Designing a minibinder against a phage head-tail adapter protein

The target is a phage head-tail adapter protein from Clostridium, or possibly one domain of it.

Target sequence: MNMILESFKKDLITYTIADGYFDREKGEYIKSEKKEITFKGAILPLSEKDLKYLEEGSYSLDDVKLYTNISLQNNSYVTDIVEKKHYKIYGVREYNIIDSTFKRYYMKRVEKIND

Starting binder, 92 residues: SQEEQEEEERLLFEAFEIAEKYEGDEDKQLKAAAEFLKSQGVSPEEIFYYLVFLVQLFDFVYEGSFDLSSLPSSPEFRQYFEEKAAKYKAKQ

Backbone model:
Amino acid sequence: MNMILESFKKDLITYTIADGYFDREKGEYIKSEKKEITFKGAILPLSEKDLKYLEEGSYSLDDVKLYTNISLQNNSYVTDIVEKKHYKIYGVREYNIIDSTFKRYYMKRVEKIND
Amino acid sequence: SQEEQEEEERLLFEAFEIAEKYEGDEDKQLKAAAEFLKSQGVSPEEIFYYLVFLVQLFDFVYEGSFDLSSLPSSPEFRQYFEEKAAKYKAKQ
Repeated sequence: MNMILESFKKDLITYTIADGYFDREKGEYIKSEKKEITFKGAILPLSEKDLKYLEEGSYSLDDVKLYTNISLQNNSYVTDIVEKKHYKIYGVREYNIIDSTFKRYYMKRVEKIND
Repeated sequence: SQEEQEEEERLLFEAFEIAEKYEGDEDKQLKAAAEFLKSQGVSPEEIFYYLVFLVQLFDFVYEGSFDLSSLPSSPEFRQYFEEKAAKYKAKQ
């Protein structure tokens, strides 16, 4: 286990809706349901470079950025399990780097997630 | 282990030195660092976290906005980047 690299990793939750489908074995429709997905990422404060990238008036200095290699939808929510903080994604920057997808999401803190 | 940390720090030293050549172009900095790390046999998953760390080093050296002392790092590693930050600030 890489000691330096592990210092950034947080256990986070995001929320998705599983689409409904027709179950041919049962002959019935299975309705959609909300799912929690656990993932790893790093949450960091915004830097001056981030502020120059973001549209004036679209951010607060209390906003954060999230680095992760999974795909997250705009306007979706992220929960920091340990700190019990909730965030809502409002921006994304993707990098096309060799064998990994390196993504930065911009998020604002919210008091609760919305269904 | 200490051996793993020393190797991680060496890779970060070299990746940062490569990235400095592209100061002002974060996309090129990260791409060049990632290509170097791949050449060193680093897996795609580990490259991701090296790049996250590298971004923090950019924030520290060029903007003074990251607390380098908050990480488990050797005194030599911290001193190197503190000196880089001081030299960069003196040039501004």

The site on the target includes a helix bearing I4, L5 and F8, a largely nonpolar patch formed by Y67, Y95, I97, I98 and F102, and charged residues such as K49, K65, R93 and R104. All structures here are computer models, and every effect on binding is predicted from them rather than measured. Each design is compared with the reference, the best so far, which is initially the starting binder.

What does E8->D do, shortening a glutamate in the binder's first helix that hydrogen-bonds to target N2 and the backbone of I4?

Prediction: Binding is essentially unchanged. Aspartate keeps the bond to N2 but loses I4, while binder E45 gains a salt bridge with target K9, which may compensate.

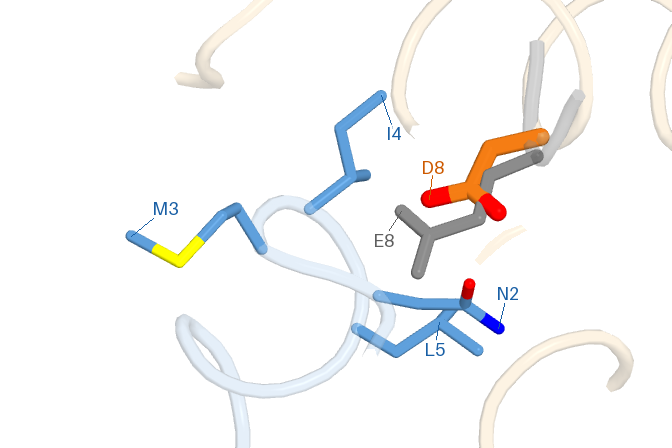
E8->D beside target N2 and I4, with the old side chain gray, the new one orange and target residues blue. Each close-up shows one of several predicted models, with close polar atoms joined by dashes; the discussion ignores those that don't recur across predictions.

Binder L30, in the second helix, rests against target Y95 and F102. How does L30->F fare?

Prediction: Modelled affinity holds steady. Phenylalanine meets the same aromatic partners, suggesting that leucine already covers them adequately.

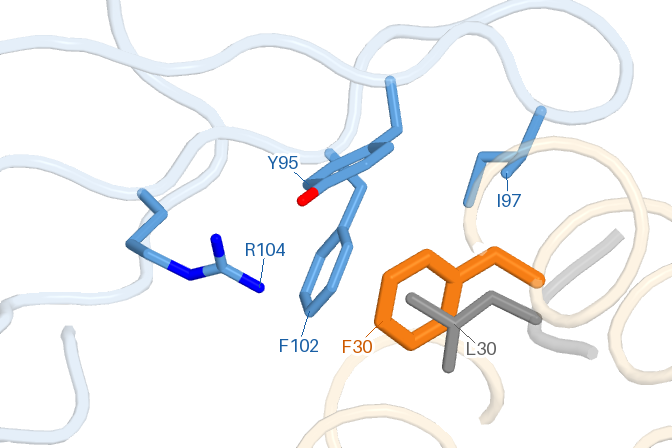
L30->F with target Y95, I97, F102 and R104.

In the binder's first helix, Q5 only grazes target M3. What follows from adding a charge with Q5->E?

Prediction: The design is level with the reference. Glutamate brushes target M3 and I4, probably too lightly to matter.

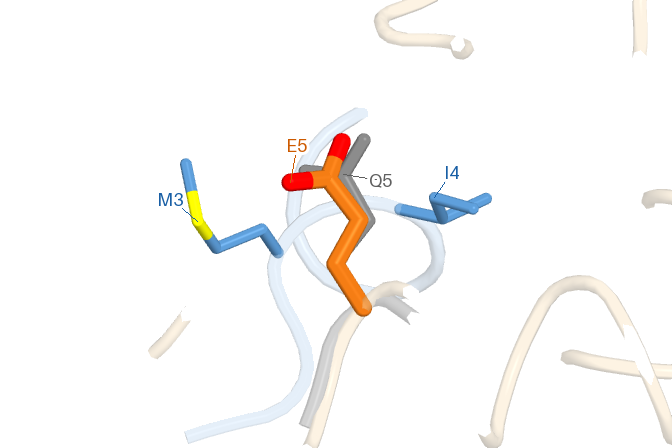
Q5->E near target M3 and I4.

And what if Q5->F puts an aromatic ring at that glancing contact with target M3?

Prediction: No real shift in binding is expected. The ring settles against target I4, but perhaps this edge is too exposed to reward it.

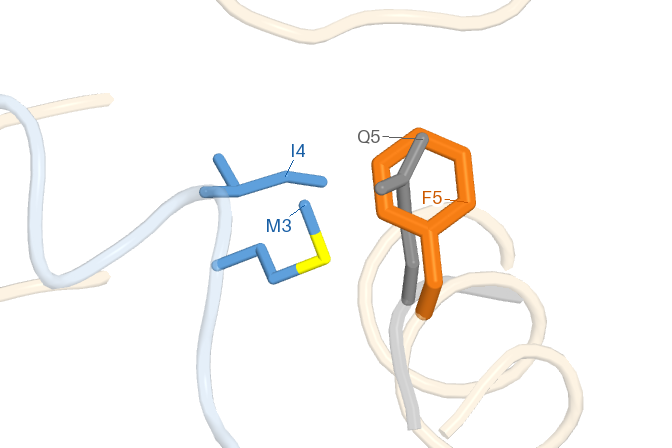
Q5->F near target M3 and I4.

Binder E35, in the second helix, lies against target I98. What comes of the nonpolar change E35->L?

Prediction: Computed affinity stays about the same. Leucine also touches I98, and matching its hydrophobic character brings no evident advantage.

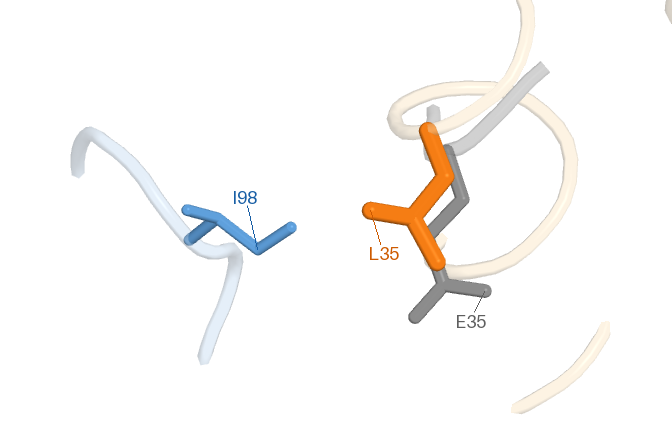
E35->L beside target I98.

How about E35->Q, which keeps the size of the side chain touching target I98 but removes its charge?

Prediction: Binding is predicted to be much as before. Glutamine retains the contact, as leucine does, so a few side-chain carbons may be all that I98 needs here.

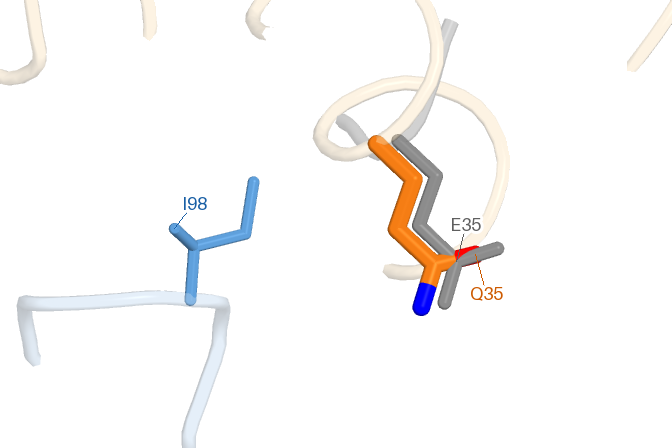
E35->Q beside target I98.

From the binder's third helix, E63 hydrogen-bonds to the backbone of target E48 and K49. What happens with E63->Y?

Prediction: Modelled affinity neither rises nor falls appreciably. Those bonds disappear, but tyrosine leans on K49 and binder D59 gains a hydrogen bond to target S47, possibly an even trade.

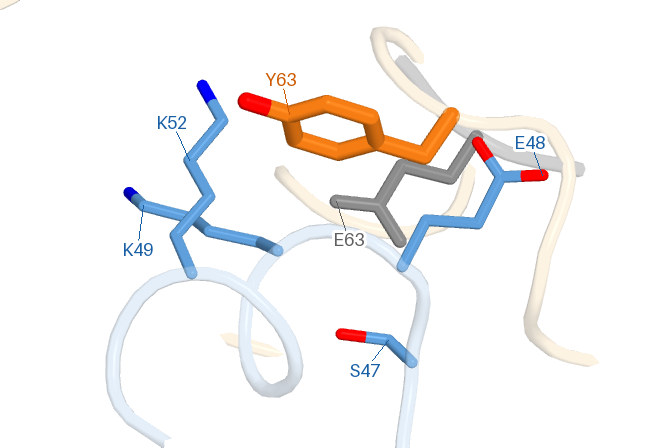
E63->Y with target S47, E48, K49 and K52.

Binder P72 sits in a loop and touches target S7. What is the effect of replacing its rigid ring through P72->L?

Prediction: The design ranks alongside the reference. Leucine finds no lasting partner on the target, which suggests that the S7 contact contributes little.

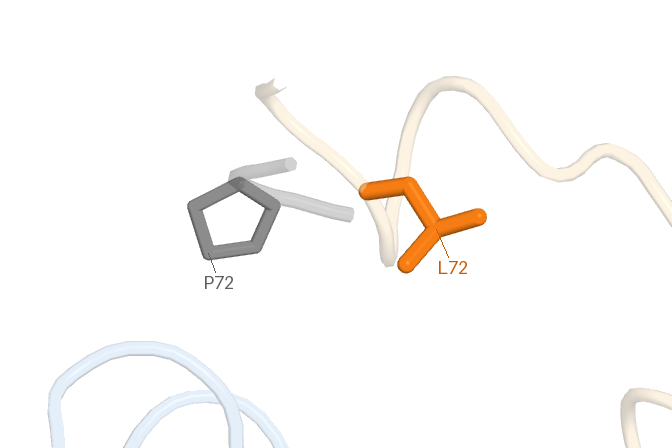
P72->L, with the old binder laid onto the new pose.

In the binder's second helix, E26 forms salt bridges with target K49, R93 and R104 and a hydrogen bond with Y95. Where does E26->Q leave the design?

Prediction: Computed binding is about equal. The salt bridges go and the bond to Y95 stays. Pairing charges means stripping water from them, so their net worth may be small.

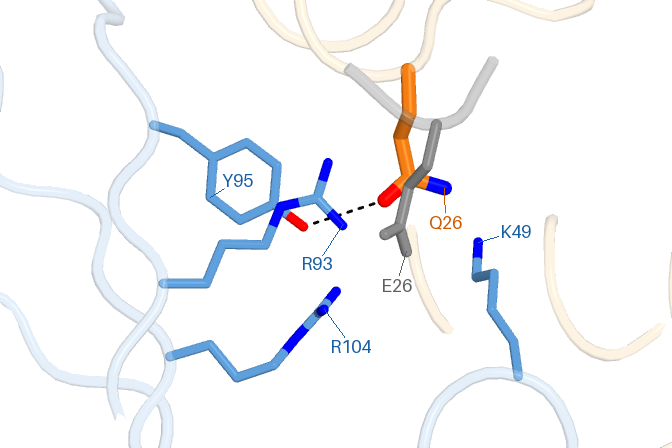
E26->Q among target K49, R93, Y95 and R104.

Binder D59, in the third helix, makes a salt bridge with target K65. What does D59->S bring?

Prediction: Affinity is expected to hold. Serine makes no stable contact with the target, so this bridge also seems dispensable.

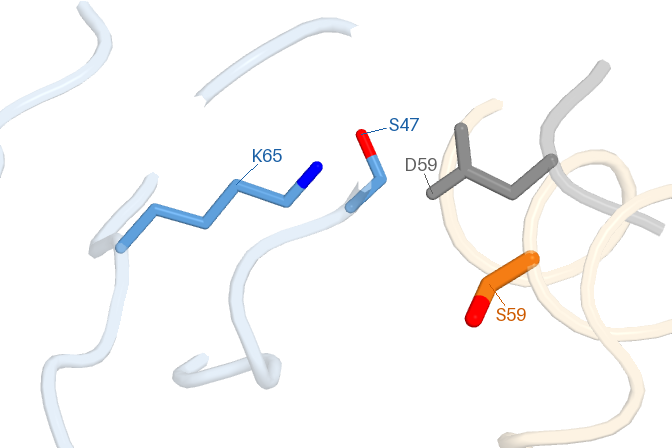
D59->S near target S47 and K65.

At the binder's very tip, S1 skims target M3. How does the interface respond to S1->D?

Prediction: There is no clear difference, and the starting binder remains the reference. Aspartate skims M3 too, and a chain end is probably too mobile to count for much.

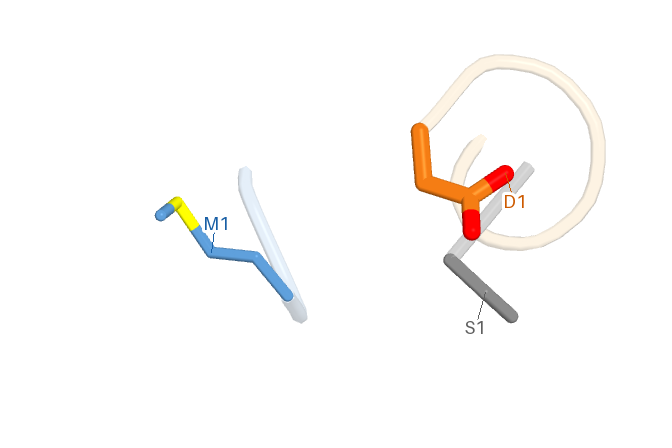
S1->D near target M1.

Return to binder E8, with its hydrogen bonds to target N2 and the I4 backbone. What does E8->Q do?

Prediction: This change is predicted to boost binding, and the design becomes the reference. Glutamine gives up those bonds and lies against target M3 and I4. Elsewhere, binder E9 reaches target M3, and binder F48 trades target Y67 for F8. Since aspartate here makes no difference, the gain may come from shedding negative charge in an acidic stretch of the binder that faces nonpolar residues.

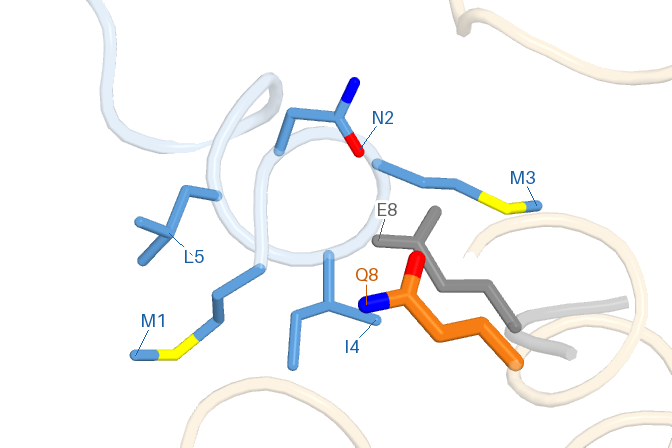
E8->Q with target N2, M3, I4 and L5.

In this reference, Y49 on the binder's third helix touches target I4, L5 and F8 and hydrogen-bonds to N69. What results from Y49->W?

Prediction: Predicted affinity rises, so W49 joins Q8 in the reference. The binder shifts its pose, and tryptophan lies against target K9, K40 and G41. Binder L30 now reaches target I97, and binder F48 regains target Y67. The broad indole ring may suit the lysines' carbon chains and the flat surface at glycine, though the shift itself could contribute.

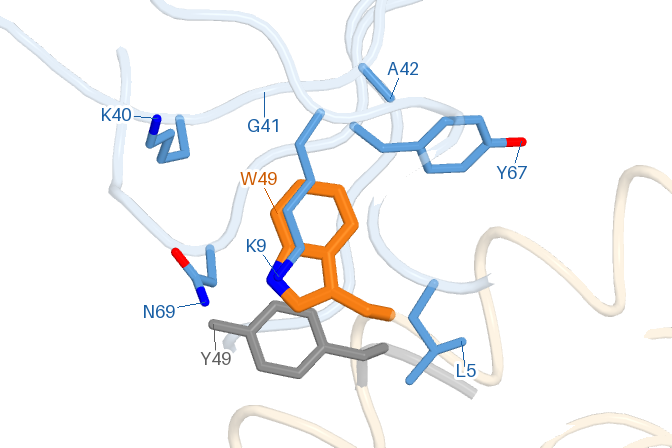
Y49->W with target L5, K9, K40, G41 and N69.

One helical turn along, binder F53 presses against target I4 and F8. What about F53->A, which leaves only a methyl group?

Prediction: Alanine is predicted to boost binding and is carried forward with Q8 and W49. It still touches target F8, while binder W49 adds target L5 and F8, and binder Q8 gains a hydrogen bond to target E6. A plausible reading is that the bulky phenyl ring keeps its neighbours from fitting closely around the target helix.

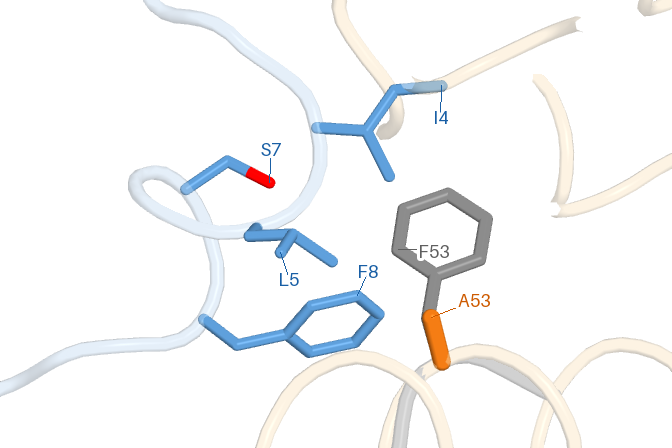
F53->A with target I4, L5, S7 and F8.

F77, in the binder's fourth helix, now contacts target I4. How does F77->R compare?

Prediction: Modelled binding is comparable, and the reference keeps F77. Arginine has no consistent target partner, and binder L12 also loses I4. New contacts, such as binder V55 against target Y67, may offset the losses.

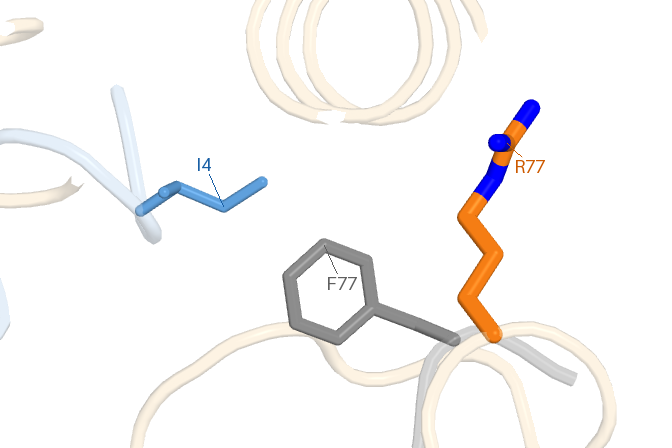
F77->R near target I4.

Binder K38, in the second helix, lies along target I98 and forms a salt bridge with D99. What follows from K38->W?

Prediction: Predicted affinity is about level, so K38 stays. Tryptophan does not settle on the target, implying that the lysine's contacts are not essential.

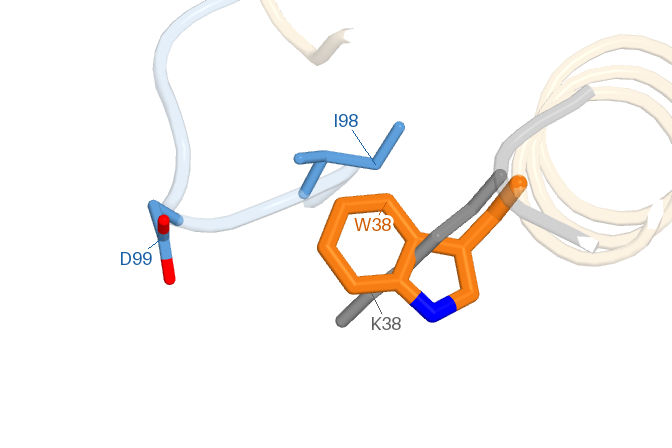
K38->W near target I98 and D99.

The best design overall combines E8->Q, Y49->W and F53->A. It is predicted to bind far better than the starting binder, and its interface is modelled with confidence.

Final sequence: SQEEQEEQERLLFEAFEIAEKYEGDEDKQLKAAAEFLKSQGVSPEEIFWYLVALVQLFDFVYEGSFDLSSLPSSPEFRQYFEEKAAKYKAKQ

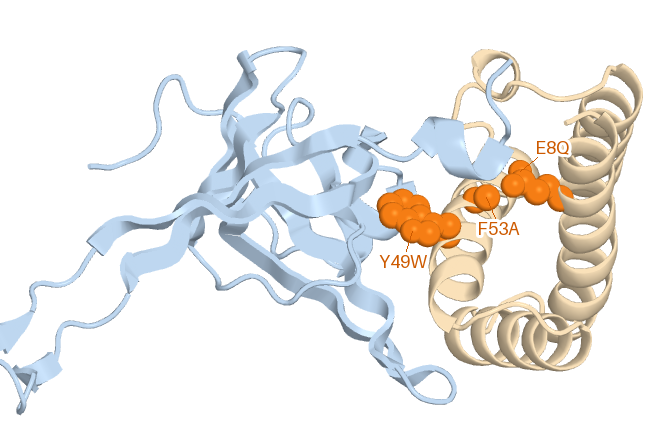
The final complex, with the target pale blue, the binder pale orange and the side chains changed by E8->Q, Y49->W and F53->A as orange spheres.

What, then, does this target want from a binder? The predictions favor a close, largely nonpolar fit around target I4, L5 and F8. On the binder, that means a neutral amide at position 8 to hydrogen-bond with the target helix, a broad aromatic ring at 49 and a small side chain at 53. Binder L30, F48, L51, V52 and V55 cover the patch around target F102 with hydrophobic side chains. Of these, only position 30 is varied, and it accepts leucine or phenylalanine, so their importance is inferred from the models.

The salt bridges made by binder E26, K38 and D59 can each be given up with little predicted effect, though removing them together is untested, and extra hydrophobic character at 5 or 35 earns nothing evident. The predictions favor avoiding a negative charge at binder position 8 and, at least with W49 present, a bulky ring at 53.